The target is an HTH marR-type domain-containing protein.

Target sequence: MTIENPRPGPPETSPSIVLLTLAHRIEAELGTALTPLGLTVSRLGLLGHIAGVPGASFSDLARMSGITVQSVHTAVKALSGAGLVRDNTARAGSASAIEITSEGARLMREAMKAVAGVDERLFGPDADPIQRQVADAVRAAFGGPPRP

Starting binder sequence: SLPFLFFFFFLLRHGIDLRNVDARTIRKIIRALSELERAFKRTRGKTERSRRVLRAFRRVKRKLRRALRNGEKLSREEIRAFYALFVLILR

Every structure and every effect described here comes from computer prediction, not from measurement.

What happens when the binder takes R19I in a loop and A39I in helix 2?

Computed binding goes down sharply. Binder Arg19 has no lasting contact to lose, while Ala39 grazes target Ala140, Ala141 and Gly143. A branched isoleucine may crowd that spot, but the variant cannot be placed reliably, and neither mutation is tested alone.

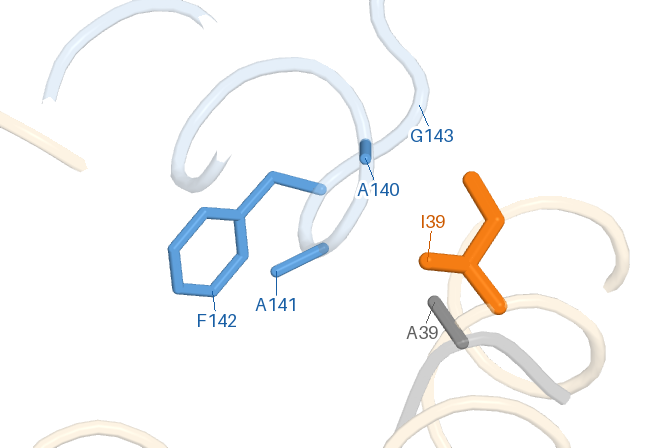
A39I beside target Ala140, Ala141, Phe142 and Gly143, with the old side chain gray, the new one orange and the target's residues blue. Throughout, dashed lines are the polar contacts of just the one model drawn; the description keeps to bonds found in a majority of the models.

How does the starting design fare with L5F and R13P in helix 1, plus R44E in a loop?

It becomes a far poorer predicted binder, with no dependable bound arrangement. Beforehand, binder Leu5 has no regular partner, Arg13 brushes target Gly143 through Pro145, and Arg44 hydrogen-bonds to the backbone of target Ala141. Proline can disrupt a helix and a glutamate side chain cannot donate that bond, but the mutations' effects cannot be separated.

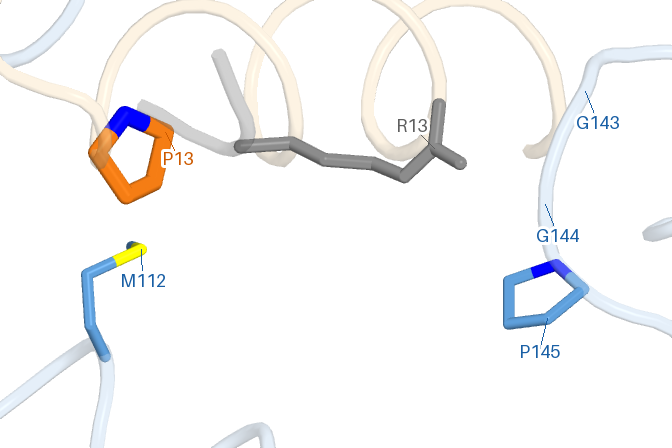
R13P, laid onto the earlier design's pose, near target Met112, Gly143, Gly144 and Pro145.

What does I79A, in the binder's helix 4, do alone?

It is predicted to weaken binding greatly. Binder Ile79 only skims target Val53, so its contacts hardly explain why the variant has no clear placement. The larger side chain may help support the binder's own fold.

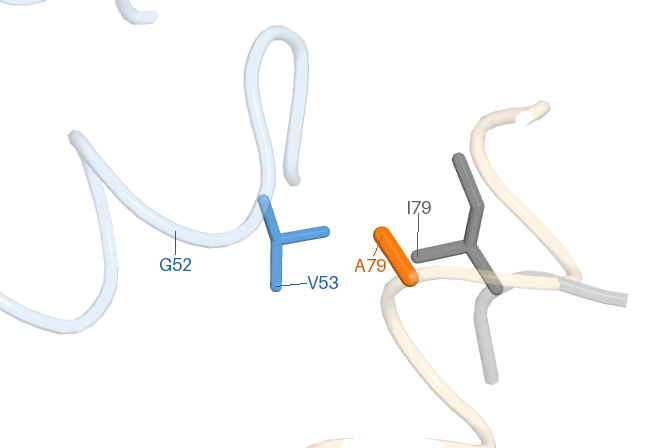
I79A near target Gly52 and Val53.

What follows from S1P at the binder's N-terminus, L12V in helix 1 and I89L in helix 4?

Computed binding goes up, and this design becomes the running best. Binder Val12 and Leu89 keep their predecessors' hydrophobic partners, target Met112 and Phe142, while Pro1 touches target Ser65 more lightly than serine does. Binder Leu5 gains target Leu44 as Phe4 loses target Gly45. Helix 1 may be settling differently, though no single mutation can take the credit.

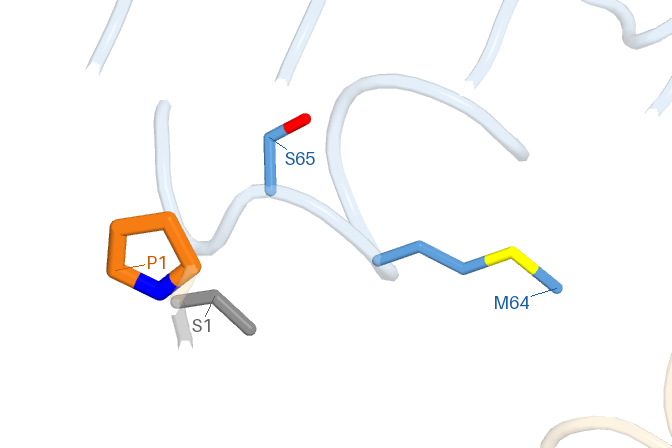
S1P beside target Met64 and Ser65.

What if P1S restores the binder's first residue while F8Y changes helix 1?

The result is a better predicted binder, and both mutations carry forward. Binder Tyr8 keeps an aromatic ring against target Met108 and Met112, while trading target Gly48 for Ala51. Ser1 grazes target Gly45 and Ser65, and binder Leu18 and Ile79 lose their packing against target Gly52 and Val53. The gain could come from either mutation.

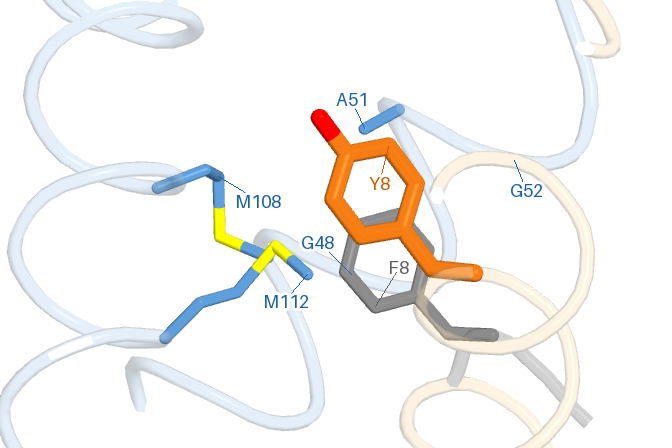
F8Y among target Gly48, Ala51, Met108 and Met112.

How does the running best respond to L5A in helix 1?

Computed binding drops steeply. Binder Leu5 rests against target Leu44 and Gly45, and with alanine there is no reliable placement. Glycine leaves an opening on the target helix, which leucine can probably fill and a lone methyl group cannot.

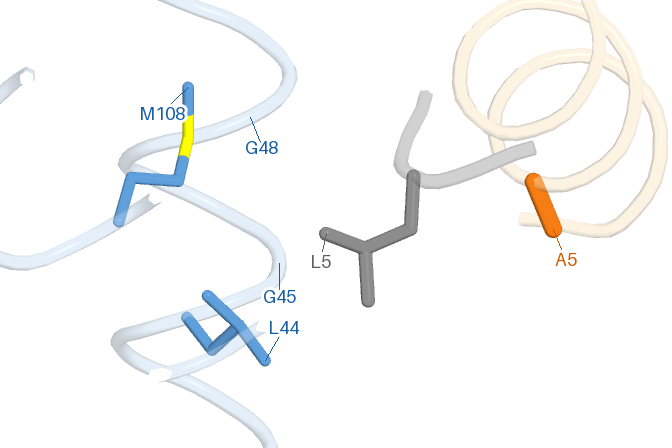
L5A facing target Leu44, Gly45, Gly48 and Met108.

What is the effect of the binder loop mutations R19H and R44L?

Predicted binding stays about level, so the running best is retained. Binder His19 lies against target Pro54, just as arginine does. Leu44 gives up the hydrogen bond and packing with target Ala141, while binder Phe7 gains target Val53 and Leu89 loses target Phe142. The Arg44 bond appears dispensable here, although other changes may offset its loss.

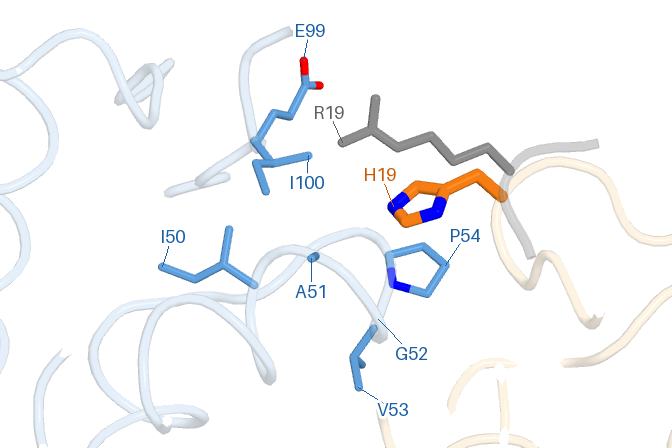
R19H near target Gly52, Val53 and Pro54.

What comes of removing a hydroxyl from the binder's helix 4 with Y83F?

Computed binding is essentially unchanged, and the mutation is not kept. Either ring sits against target Met64, suggesting that the hydroxyl adds little in this design.

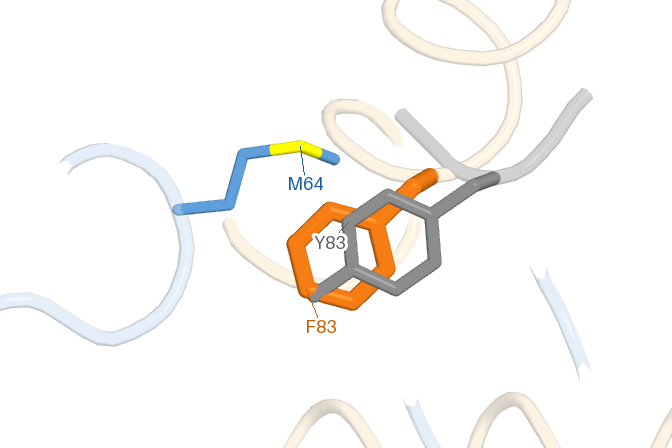
Y83F beside target Met64.

Where does a step combining S1P with L36A in helix 2 and R51K in helix 3 lead?

It gives a poorer predicted binder. Binder Pro1 settles against target Gly45, and position 51 has no lasting target contact with either side chain. Ala36 no longer reaches target Phe142, and binder Leu89 loses that ring too. Thinner hydrophobic cover around Phe142 is a plausible cause, though L36A is not isolated.

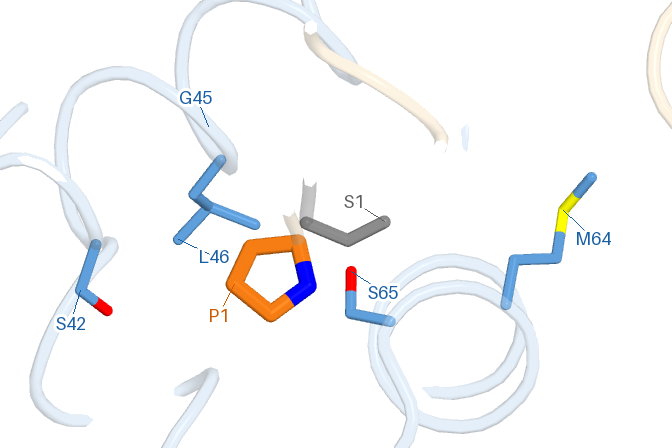
S1P near target Gly45, Met64 and Ser65.

What do Y8F in helix 1, R44M in a loop and L90M in helix 4 do together?

They are predicted to weaken binding severely. In the running best, binder Tyr8 meets target Ala51, Met108 and Met112, Arg44 bonds to target Ala141, and Leu90 leans on target Phe142. Altering both patches at once may be too much, but the variant's placement is too uncertain to show which contacts fail.

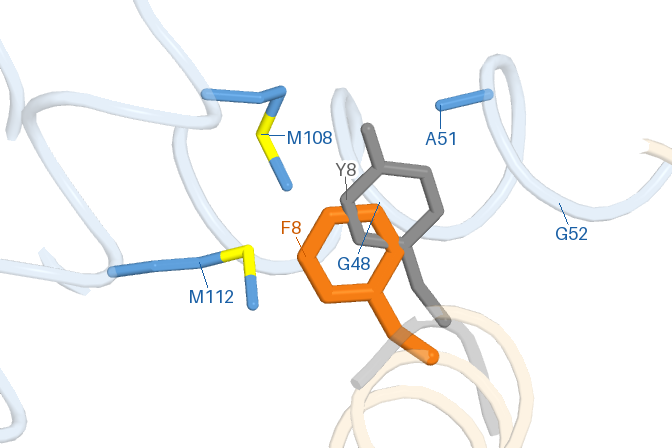
Y8F, laid onto the earlier design's pose, with target Ala51, Met108 and Met112.

Suppose F4M and Y8I in helix 1 and Y83V in helix 4 replace three binder rings: what then?

Computed binding falls a long way. Binder Met4 keeps target His49 but loses Val53 and Met64, and Val83 only brushes the Met64 that tyrosine rests against. Ile8 still reaches target Met108 and Met112, with Gly48 replacing Ala51. Reduced packing around Met64 may contribute, although the loss belongs to the combination.

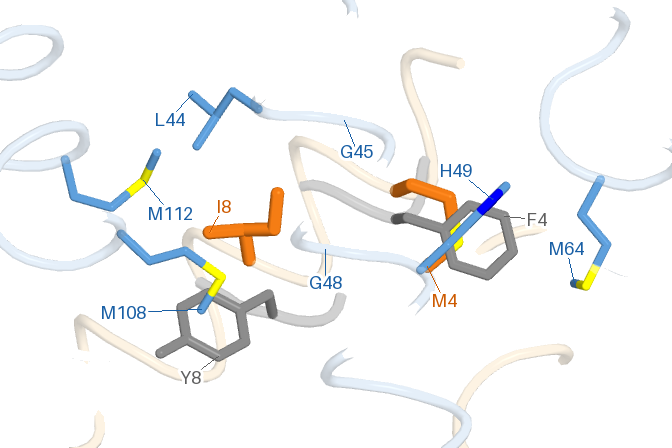
Y8I and F4M among target Gly48, His49, Met64, Met108 and Met112.

How do F9I in helix 1 and the loop mutation R44M affect the binder?

This variant is a much poorer predicted binder. Binder Ile9 holds target Met112 but loses Val115, and binder Val12 slips off Met112. Met44 loses arginine's hold on target Ala141, while binder Val87 gains target Met64. Since an earlier step tolerates losing Arg44, suspicion falls on the shorter reach at position 9, without proof.

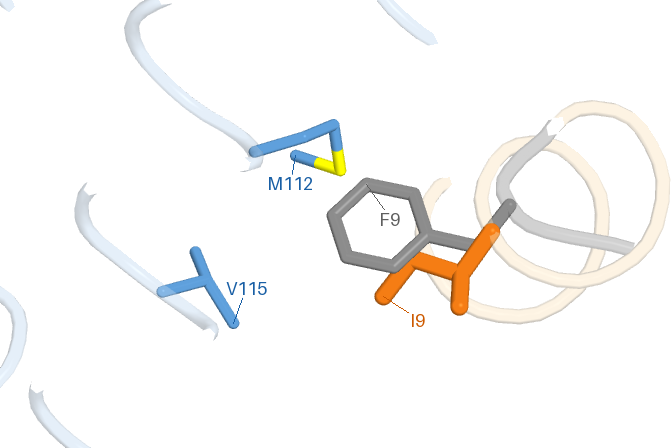
F9I facing target Met112 and Val115.

What happens when F4R puts a charge into the binder's helix 1?

The mutation is predicted to weaken binding. Binder Phe4 contacts target His49, Val53 and Met64, whereas Arg4 keeps His49 and otherwise meets Gly45 and Ser65. Binder Tyr83 also picks up His49. Arginine forms no salt bridge here, so accommodating its long, charged side chain may cost more than it returns.

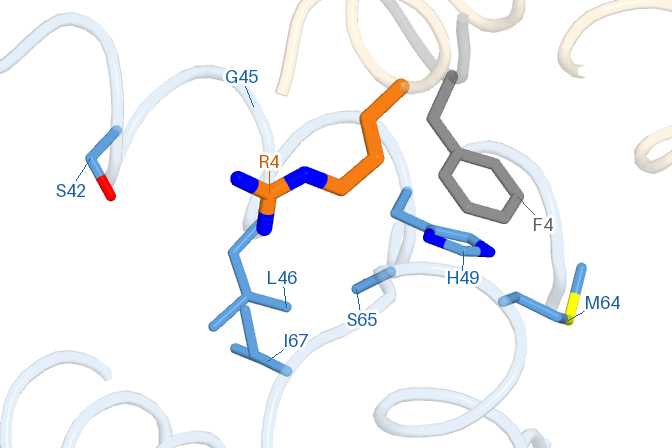
F4R among target Gly45, His49, Met64 and Ser65.

And when V12E puts a charge farther along that helix?

Computed binding holds about steady, and valine stays. Binder Glu12 lies against target Met112 as Val12 does. Its methylene groups may supply the contact while the carboxylate faces water.

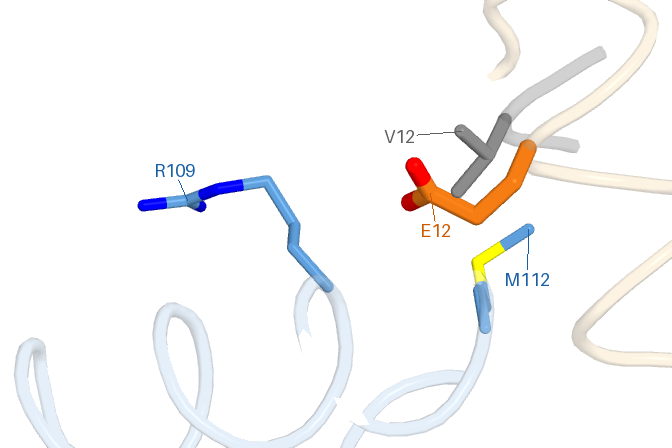
V12E near target Arg109 and Met112.

What results from removing a helix 1 side chain altogether with F4G?

It is predicted to strengthen binding, and the variant becomes the running best. Binder Gly4 only grazes target Gly48 and His49, giving up the ring's packing with His49, Val53 and Met64. However, binder Ser1 now hydrogen-bonds to target His49, rests against Met64 and bonds through its backbone to Ser65. Glycine probably allows the N-terminus a close approach that phenylalanine, methionine and arginine all obstruct.

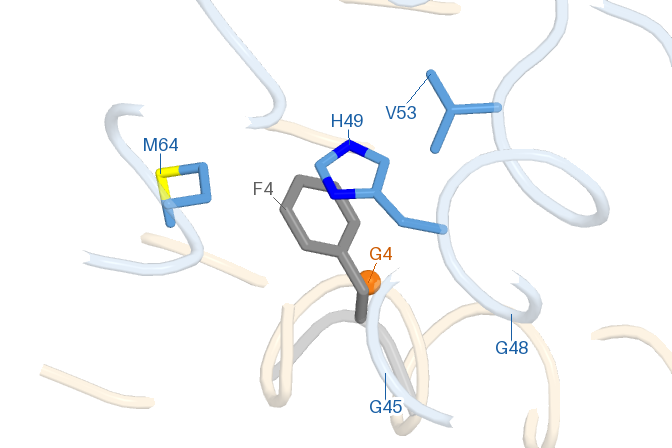
F4G beside target Gly48, His49, Val53 and Met64.

How does this design fare with G4F and L11N in helix 1 and Y83F in helix 4?

Computed binding goes down heavily, and none of the mutations is kept. Binder Phe4 regains target His49 and Met64, while Ser1 loses Met64 and its hydrogen bonds to target Gly45 and His49. Polar Asn11 drops leucine's contact with target Gly52. Binder Phe83 trades target His49 for Met64, and Tyr8 regains target Met112. The pattern fits bulk at position 4 displacing the N-terminus, though the other mutations may share responsibility.

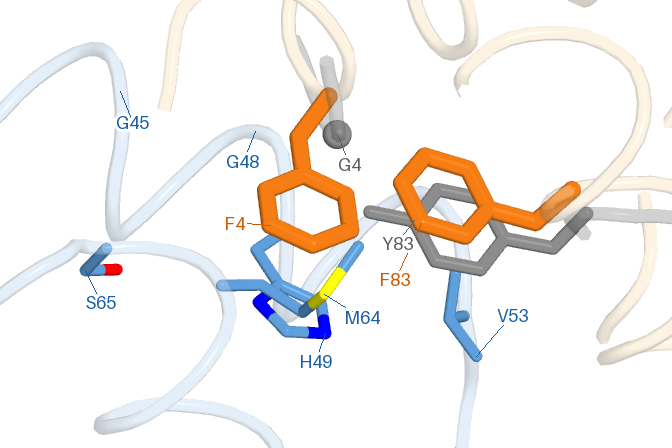
G4F and Y83F with target Gly45, His49, Val53 and Met64.

The best design overall carries F4G, F8Y, L12V and I89L. It is a far better predicted binder than the start, with a confidently modelled interface.

Final binder sequence: SLPGLFFYFFLVRHGIDLRNVDARTIRKIIRALSELERAFKRTRGKTERSRRVLRAFRRVKRKLRRALRNGEKLSREEIRAFYALFVLLLR

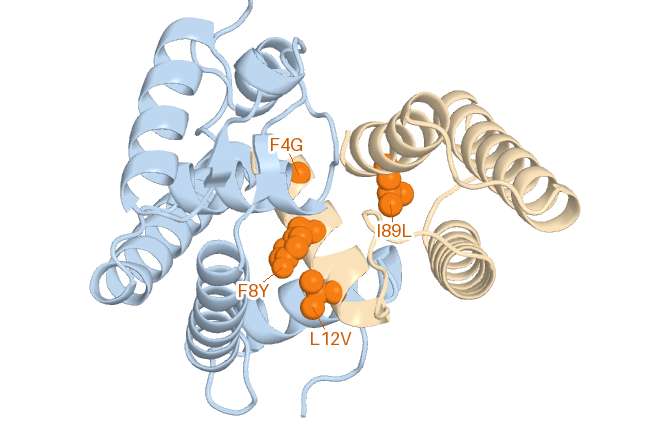
The whole final complex, with the target pale blue, the binder pale orange and the side chains that differ from the start as orange spheres.

For this target, the predictions favor a largely hydrophobic helix 1 laid closely along the target's glycine-rich helix. Binder Leu5 covers target Leu44 and Gly45, while Phe7 and Leu11 cover target Gly52. Aromatic rings appear to suit binder positions 8 and 9, with Tyr8 reaching target Ala51 and Met108, and Phe9 spanning target Met112 and Val115. Glycine is favored at binder position 4, apparently so that Ser1 can hydrogen-bond to target Gly45, His49 and Ser65. Position 12 is more permissive, accepting valine or glutamate.

Elsewhere, the favored design surrounds target Phe142 with binder Phe6, Leu36, Leu89 and Leu90, and sets Thr43 and Arg44 against target Ala141. Helix 4 adds a salt bridge from Arg80 to target Asp60, a ring at position 83 against target His49 and Val53, and Val87 against target Met64. The predictions argue against alanine at binder positions 5 and 79 and against arginine or a bulky ring at position 4. With less certainty, because those mutations come in groups, they also discourage shortening Phe9 or Leu36, enlarging Ala39, making Leu11 polar and placing proline at position 13.